User: How does a nanobody grip a surface where a helix carrying acidic, small and aromatic side chains lies beside polar, histidine-bearing loops? Burying nonpolar atoms helps, but polar groups stripped of water need new partners. My target is a dienelactone hydrolase domain-containing protein from Gammaproteobacteria.

Target sequence: MHYLLVADIFGRTKALENIAAELTTITTTSVTTVDIIDPYQAQMLDFNNEADAYAYFTTEVGLAAYTEQLLQRLLMQTTPVTLIGFSVGAAAVWQLSSHKQLTKVVAATCFYGSQIRYHLDIQPAFPLQLIFPAQEPHFSVSELIRQLAGRANVSIQQVKYLHGFMNRHSDNYDAASCRSFIKELSNE

Starting nanobody: QVQLVESGGGLVQAGDSLTLSCAASGRIFSGFDMGWFRQHPGKEREFVASIDMIGGSTYYADSVKGRFTISRDDVKNMVYLQMNSLKPEDTAVYYCAAIIPFGPRTSVSSVGYWGQGTQVTVSS

Structure prediction before any mutation:
Amino acid sequence: MHYLLVADIFGRTKALENIAAELTTITTTSVTTVDIIDPYQAQMLDFNNEADAYAYFTTEVGLAAYTEQLLQRLLMQTTPVTLIGFSVGAAAVWQLSSHKQLTKVVAATCFYGSQIRYHLDIQPAFPLQLIFPAQEPHFSVSELIRQLAGRANVSIQQVKYLHGFMNRHSDNYDAASCRSFIKELSNE
Amino acid sequence: QVQLVESGGGLVQAGDSLTLSCAASGRIFSGFDMGWFRQHPGKEREFVASIDMIGGSTYYADSVKGRFTISRDDVKNMVYLQMNSLKPEDTAVYYCAAIIPFGPRTSVSSVGYWGQGTQVTVSS
């Protein structure tokens, strides 16, 4: 099993590396390896808060460029891979999910990809789970779910947690839910 | 460089109108909700108004509702605050703000970029 974690606006952090380590398994019967892609060329920028991280991401990278970085990485993939995206990383995964030439991507999980609301014309070519928070301050999550429902390959789960609950650097971090989802993802 | 540049501040009399302008670089303008905060002497910055990046929905603090109007010009990358029926209580430094589109819009913690501020003084 091979996972590619697609970082949120905080980029590569010790928190994300810890998630990758918890998903990594090497046994006599099972091998799970985990890589990370982030928008900042693996530089740890140590943002103090989400507003600073988003401002930097938006002005220095942007979702279109990040999505292109992910595309180039996936076109070089030679073995089956499962994608796990967070926030803008989830939106990048979503946008690429209709790309027919990404034959090595076998499944994806997308956590709180708020910018998915701008790309409602996507039909995923592989199984993809969308995990949305209880609410978002700027748009109706329930309405977004309604617009995404019924699509082939798409499953949707709304949780009681808030945007960023999987990231220790987020104000909305929830340690118990993060641990629970890591356990669910690693049960293969 | 990423910048928000305010203009239009000044000294006016109570009851007058004033228009504040904010010029934003294109990446700021297309990636953020835009808004105005103000800071009274000795106080923290408080929310005044915002306008959403998508859909153009507007939001106002109760103290300015009905008197102030926020608008945006996506061609010129400009945000405007039309301030009517000004009161001495409106005296403050007004800051243009780039607000992240997934945080609480009235919180300073949701602001990714601030302008330098422009003084508005309303004399009685």
């Amino acid at each position: 099993m091979h996972y590619l974690l697609v970082a949120d606006i905080f980029g590569r952090t010790k928190a994300l590396e810890n998630i990758a380590a918890e998903l990594t398994t090497i046994t006599t019967t099972s091998v799970t390896t985990v890589d990370i892609i982030d928008p900042y060329q693996a530089q740890m920028l140590d943002f103090n808060n989400e507003a600073d991280a988003y401002a930097y991401f938006t002005t220095e990278v942007g979702l279109a460029a990040y999505t292109e970085q992910l595309l180039q990485r996936l076109l070089m993939q030679t073995t089956p891979v499962t994608l796990i995206g967070f926030s803008v990383g989830a939106a990048a995964v979503w946008q690429l999910s209709s790309h027919k030439q990404l034959t090595k991507v076998v499944a994806a999980t997308c956590f709180y990809g708020s910018q998915i609301r701008y790309h409602l014309d996507i039909q995923p070519a592989f199984p993809l789970q969308l995990i949305f928070p209880a609410q978002e301050p700027h748009f109706s999550v329930s309405e977004l779910i309604r617009q995404l429902a019924g699509r082939a390959n798409v499953s949707i789960q709304q949780v009681k947690y808030l945007h960023g609950f999987m990231n220790r650097h987020s104000d909305n971090y929830d340690a118990a839910s993060c641990r629970s989802f890591i356990k669910e993802l690693s049960n293969e | 460089q990423v910048q928000l540049v305010e203009s239009g501040g000044g000294l006016v009399q109570a009851g007058d109108s004033l228009t504040l302008s904010c010029a934003a670089s294109g990446r700021i303008f297309s990636g953020f909700d835009m808004g105005w905060f103000r800071q009274h002497p000795g106080k923290e910055r408080e929310f005044v108004a915002s306008i959403d990046m998508i859909g153009g929905s507007t939001y106002y603090a109760d103290s300015v509702k009905g008197r102030f109007t926020i608008s945006r010009d996506d061609v010129k990358n400009m945000v405007y605050l039309q301030m009517n029926s000004l009161k001495p209580e409106d005296t403050a430094v007004y800051y243009c703000a780039a607000i992240i589109p997934f945080g609480p819009r009235t919180s300073v913690s949701s602001v990714g970029y601030w302008g330098q501020g422009t003084q508005v003084t309303v004399s009685s």

Expert: It has to match shape and polarity together, mainly through its variable loops, CDR1, CDR2 and CDR3. All structures and outcomes here come from a structure prediction model, so real binding may differ. Residues are numbered sequentially along each chain, without an antibody numbering scheme. Each design is compared with the reference, the best so far. Initially that is the starting nanobody, which has no reliably predicted position on the target.

User: What does Phe32Tyr do in the binder's CDR1?

Expert: Computed binding goes down. The substitution adds a hydroxyl to the ring, but neither version docks convincingly, so there are no dependable contacts to explain the drop. Phe32 stays.

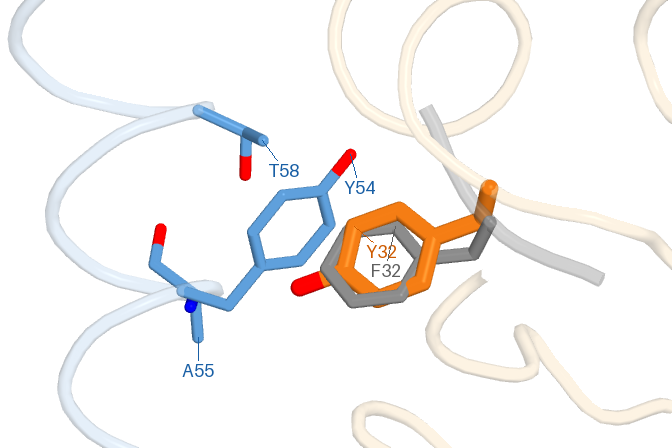
Phe32Tyr near target Tyr54, Ala55 and Thr58, with the old side chain gray, the new one orange and target residues blue. Throughout, dashed lines are the polar contacts of just the one model drawn; the text goes by what most predictions agree on, which may be fewer bonds.

User: And the same substitution in CDR3, Phe102Tyr?

Expert: Predicted binding is about the same. This design does have a defined placement: Tyr102 lies against target Glu50, Tyr54 and His163, and its backbone hydrogen-bonds to target His138. Those contacts bring no clear advantage, so the starting nanobody remains the reference.

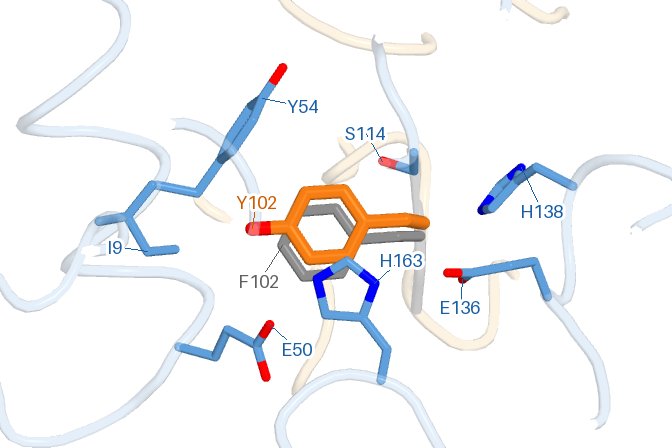
Phe102Tyr with surrounding target residues, including Glu50, Tyr54, His138 and His163.

User: What about Gly31Tyr in CDR1 together with Pro101Tyr in CDR3?

Expert: The pair is predicted to weaken binding. It puts large rings in place of a flexible glycine and a rigid proline, yet the nanobody's position remains uncertain. Neither substitution can be blamed individually, and neither is kept.

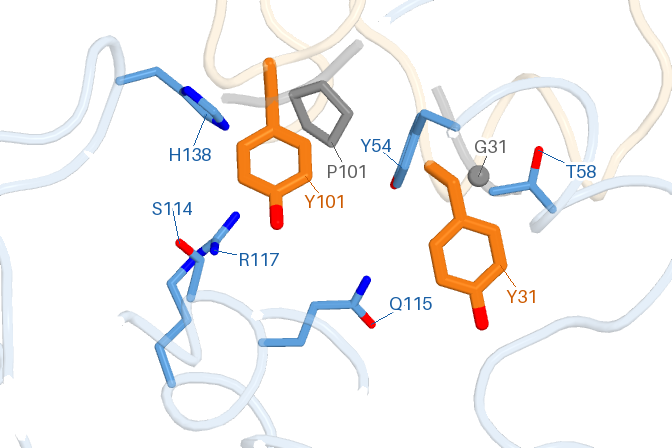
Gly31Tyr and Pro101Tyr, with target residues including Tyr54, Thr58 and His138.

User: How does Arg27Phe, in CDR1, fare?

Expert: The modelled interaction gets weaker. A positive charge gives way to an aromatic ring, but with no trustworthy placement before or after, the cause is unclear. Arg27 stays.

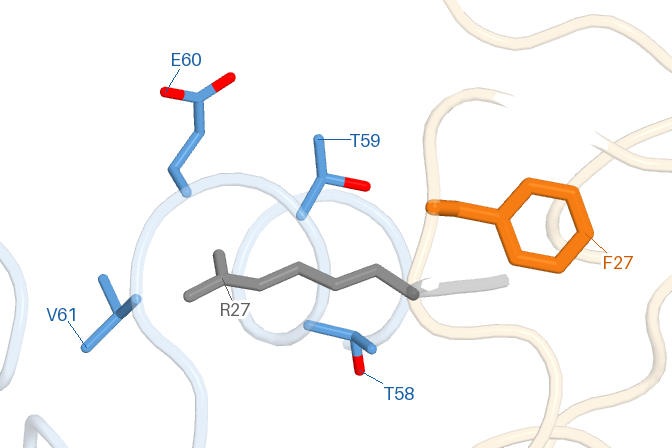
Arg27Phe beside target Thr58, Thr59, Glu60 and Val61.

User: What happens with Gly31Ile?

Expert: Computed binding goes up sharply. The nanobody now settles into a defined position, with Ile31 against Tyr54, Ala55 and Thr58 on the target helix and its backbone hydrogen-bonded to Tyr54. Glycine has no side chain to offer this patch. Isoleucine plausibly covers the ring and methyl groups there while also restricting the loop's motion. This design becomes the reference.

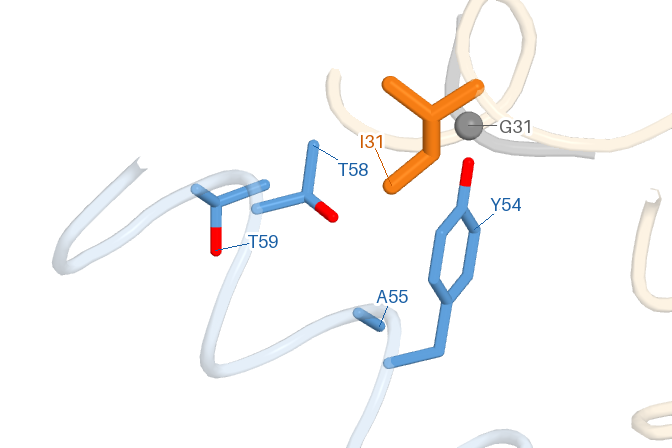
Gly31Ile at target Tyr54, Ala55, Thr58 and Thr59, with the old binder laid onto the new pose.

User: With that in place, what does Pro101Ala do?

Expert: It is predicted to diminish binding greatly. In the reference, Pro101 rests against target Tyr54, and its backbone hydrogen-bonds to target His138. With alanine, the model can no longer place the nanobody reliably. Proline's ring probably supplies both a contact surface and a backbone constraint that shapes CDR3, so it stays.

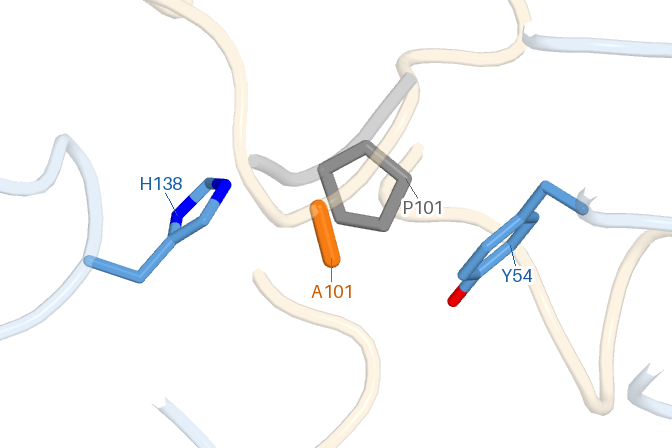
Pro101Ala with target Tyr54 and His138.

User: How about Ile100Leu with Thr106Ser, both in CDR3?

Expert: Together they are predicted to strengthen binding. Ile100 touches target Glu50 and Ala51, while Leu100, branching farther from the backbone, also reaches Tyr54. Neither threonine nor serine at 106 makes a lasting target contact.

Elsewhere, binder Pro104 meets target Leu162, and binder Tyr113 hydrogen-bonds to the backbone of target Ala51. Binder Phe32 loses touch with target Ala55, and the Pro101 bond to His138 disappears. Leucine's fit is an appealing explanation, but serine could affect the loop's shape, so the credit belongs to the pair. Both enter the reference.

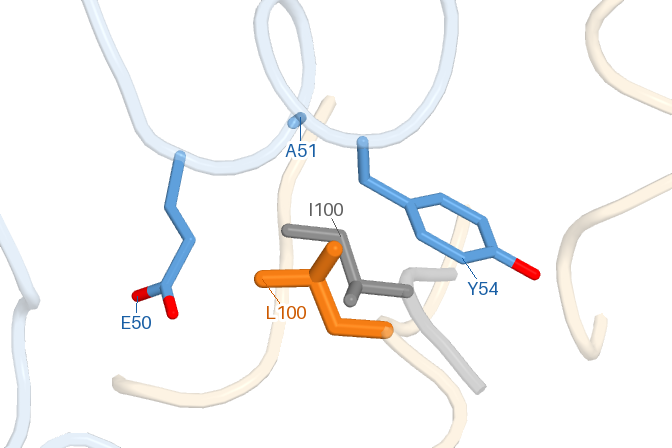
Ile100Leu against target Glu50, Ala51 and Tyr54.

User: What does Ile31Met change?

Expert: Computed binding holds roughly steady. Met31 touches the same target residues, Tyr54, Ala55 and Thr58, and keeps the backbone hydrogen bond to Tyr54. The patch seems to accept a medium-sized nonpolar side chain whether or not it is branched. The reference keeps Ile31.

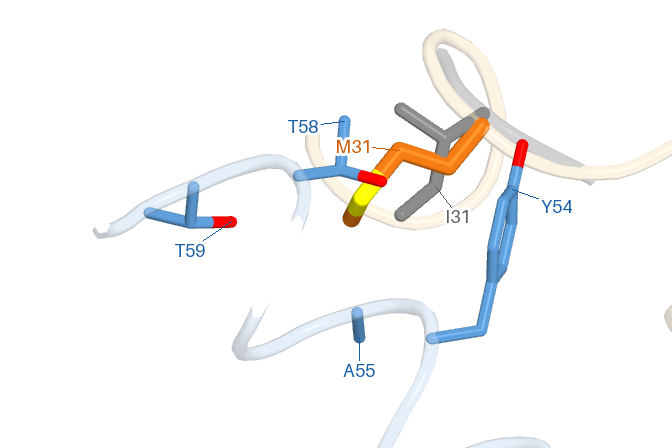
Ile31Met beside target Tyr54, Ala55, Thr58 and Thr59.

User: And Asp33Ala, in CDR1?

Expert: The modelled interaction gets weaker. Asp33 hydrogen-bonds to target His138, whereas Ala33 has no stable contact with the target. Binder Arg105 and the Pro101 backbone pick up bonds to His138, but CDR3 loses contacts from Phe102 to target His163, Pro104 to Leu162, and Arg105 to Pro137. The carboxylate may therefore help align the neighbouring loop as well as pairing with the histidine. Asp33 is retained.

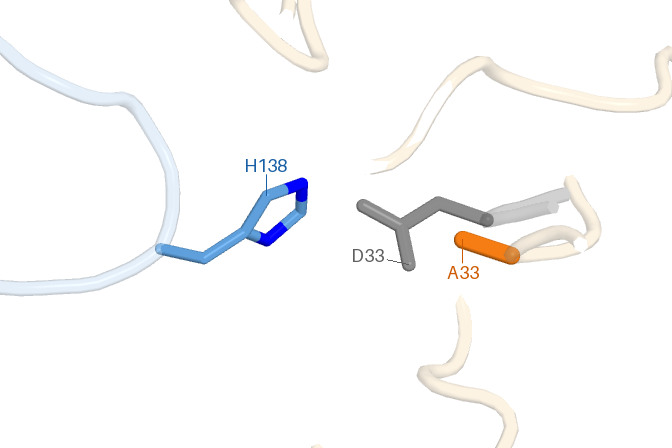
Asp33Ala next to target His138.

User: What about Asp33Pro?

Expert: Here computed binding goes down steeply. Pro33 touches target His138, and binder Phe32 regains target Ala55, but the hydrogen bond from position 33 is gone. Proline lacks the carboxylate and also constrains the backbone, which may explain why it costs so much. The reference is unchanged.

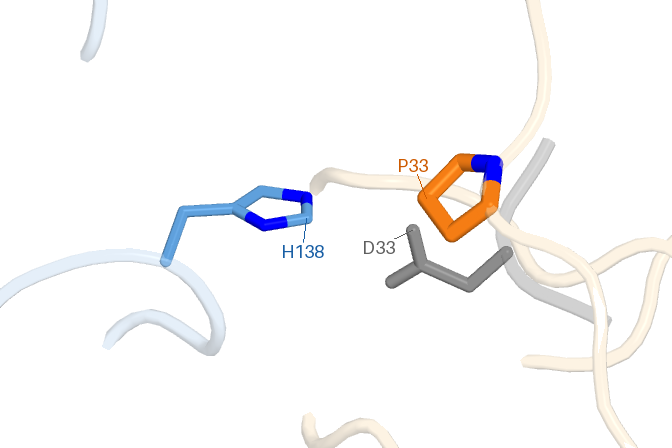
Asp33Pro next to target His138.

User: What is the effect of Phe32Leu?

Expert: It is predicted to weaken binding substantially. Phe32 spans target Ala51 and Tyr54, while Leu32 reaches only Tyr54. The neighbouring Ile31 also loses its backbone hydrogen bond to Tyr54. The broad, flat ring probably seats this stretch of CDR1 against the helix. Since tyrosine also lowers predicted binding, albeit in the starting nanobody, the preference appears to be for phenylalanine itself, and it stays.

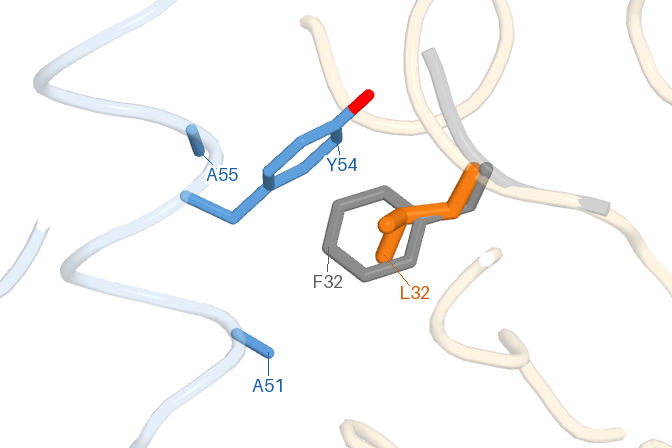
Phe32Leu with target Ala51, Tyr54 and Ala55.

User: How do Phe102Val and Pro104Leu work together?

Expert: The modelled interaction weakens, and the nanobody shifts on the target. Phe102 contacts target Glu50, Tyr54 and His163, whereas Val102 meets Tyr54 and Gln115. Position 104 moves from target Leu162 to Phe10 and His163.

Binder Asp33 gains a salt bridge with target Arg117, a hydrogen bond to Tyr118 and close contact with His138. However, binder Phe32 leaves target Ala51, and binder Arg105 loses its hold on target Pro137. The new polar pairings apparently do not repay the disrupted fit, though the substitutions cannot be judged separately. Neither is carried forward.

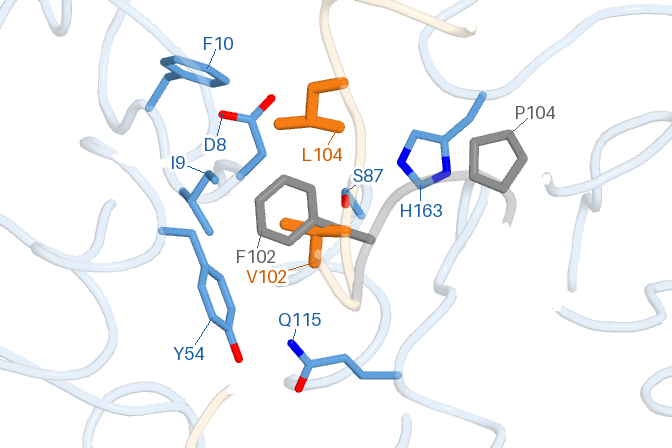
Phe102Val and Pro104Leu among target residues including Phe10, Tyr54, Gln115 and His163, with the old binder laid onto the new pose.

User: What does Arg105Ile do in CDR3?

Expert: The substitution is predicted to diminish binding. Arg105 lies along target Pro137 and hydrogen-bonds to its backbone. Ile105 preserves the nonpolar contact, but its side chain cannot donate a hydrogen bond. That suggests this loop favors a partner offering both a hydrocarbon stretch and a polar tip. Arg105 stays.

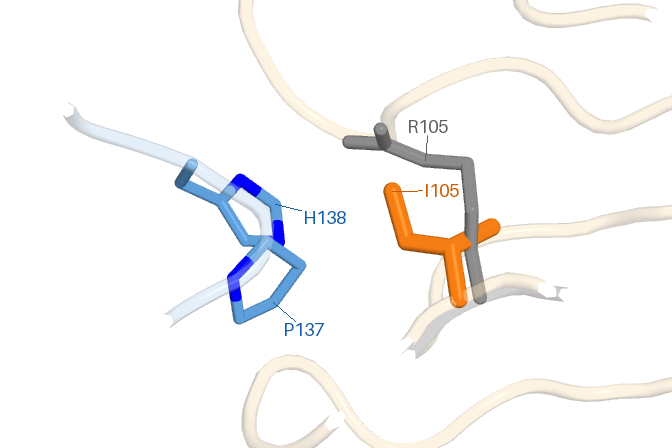
Arg105Ile beside target Pro137 and His138.

User: And Pro104Asp?

Expert: This design is predicted to boost binding greatly. Pro104 touches target Leu162, and Asp104 keeps that contact while adding Gln135. Around it, the binder's Gly103 backbone gains a hydrogen bond to target Glu136, binder Ser109 bonds to target Asn172, and binder Asp33 sits more snugly against His138.

Asp104 shows no salt bridge or hydrogen bond of its own to the target, so the benefit may be largely indirect. Removing proline's constraint could let CDR3 settle against the target loops, with a small polar side chain suiting the surroundings of Gln135. This becomes the reference.

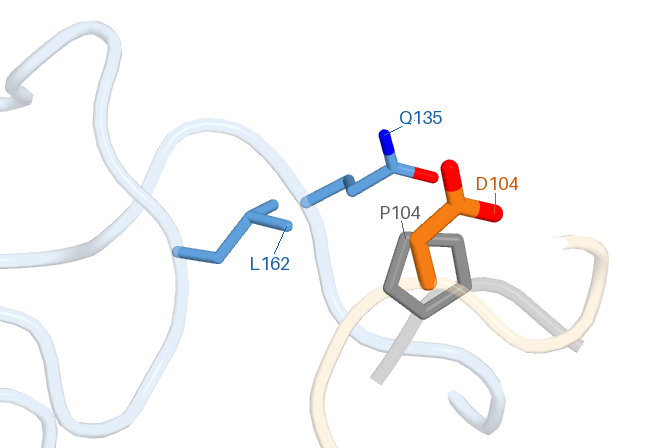
Pro104Asp with target Gln135 and Leu162.

User: What about Met53Val in CDR2 combined with Gly103Trp in CDR3?

Expert: Computed binding goes down by a wide margin. Met53 only grazes target Tyr54 and His138, and Val53 has no persistent contact. Trp103 leans on target Glu50 in place of glycine's backbone bond to Glu136. Binder Phe102 loses Glu50 and His163, and Asp33 loses its snug fit against His138.

New contacts, a hydrogen bond from binder Arg27 to target Thr59 and a touch between binder Phe32 and target Ala55, evidently do not compensate. Tryptophan may crowd the turn, but valine's share is unknown. Both are dropped.

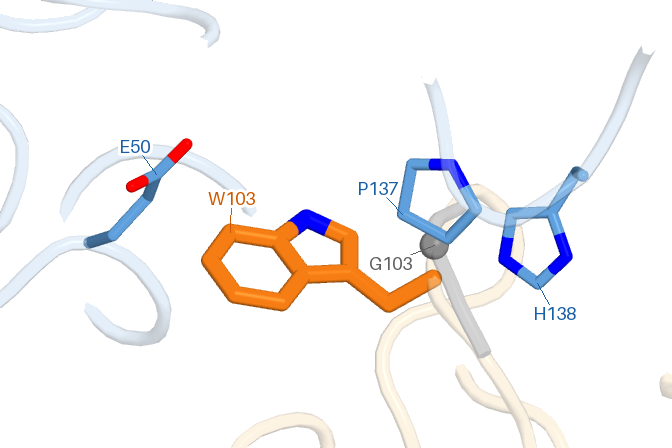
Gly103Trp with target Glu50, Pro137 and His138, the old binder laid onto the new pose.

User: How does Asp33Thr fare?

Expert: The modelled interaction gets much weaker. Thr33 still hydrogen-bonds to target His138 but loses aspartate's close fit against it. The binder's own Asp52 now touches and bonds to His138, and binder Pro101 touches it too, while the bond from binder Ser109 to target Asn172 disappears.

A hydrogen bond alone is apparently not enough. Alanine, proline and threonine all lack aspartate's charge and shape, either of which could matter, although the histidine's protonation state is unknown. Asp33 stays.

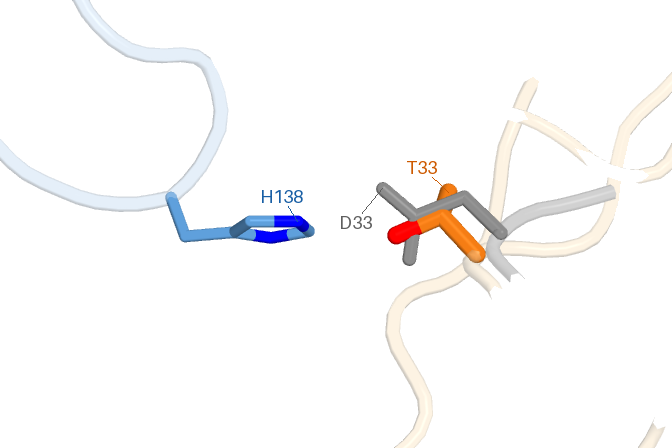
Asp33Thr next to target His138.

User: Which design is best overall?

Expert: It is the one carrying Gly31Ile, Ile100Leu, Pro104Asp and Thr106Ser. Its interface is confidently modelled, and its predicted binding is far stronger than that of the starting nanobody.

Final nanobody: QVQLVESGGGLVQAGDSLTLSCAASGRIFSIFDMGWFRQHPGKEREFVASIDMIGGSTYYADSVKGRFTISRDDVKNMVYLQMNSLKPEDTAVYYCAAILPFGDRSSVSSVGYWGQGTQVTVSS

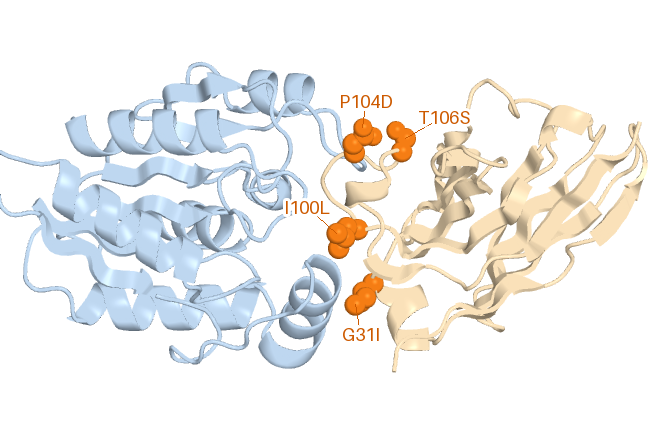
The whole final complex, with the target pale blue, the binder pale orange and side chains that differ from the start shown as orange spheres.

User: So what does this target want from a binder?

Expert: The predictions favor nonpolar cover for the target helix around Tyr54. On the binder, that means isoleucine or methionine at 31, phenylalanine at 32, proline at 101 and an aromatic ring at 102, plus leucine at 100, whose support comes only in combination with Ser106. Binder Tyr113 adds contact with target Ala51 and a hydrogen bond to target Asp52.

Toward the target loops, they favor well-placed polar groups: binder Asp33 at His138, the Gly103 backbone at Glu136, Asp104 beside Gln135 and Leu162, Arg105 at Pro137, and Ser109 at Asn172.

They disfavor replacing Asp33 with a neutral residue, shrinking Phe32 or Pro101, and removing the polar tip of Arg105. Bulk at 103 and a small side chain at 102 are also suspect, though each appears only alongside another substitution. Throughout, new contacts seem worth having mainly when the binder keeps its fit to both the helix and the loops.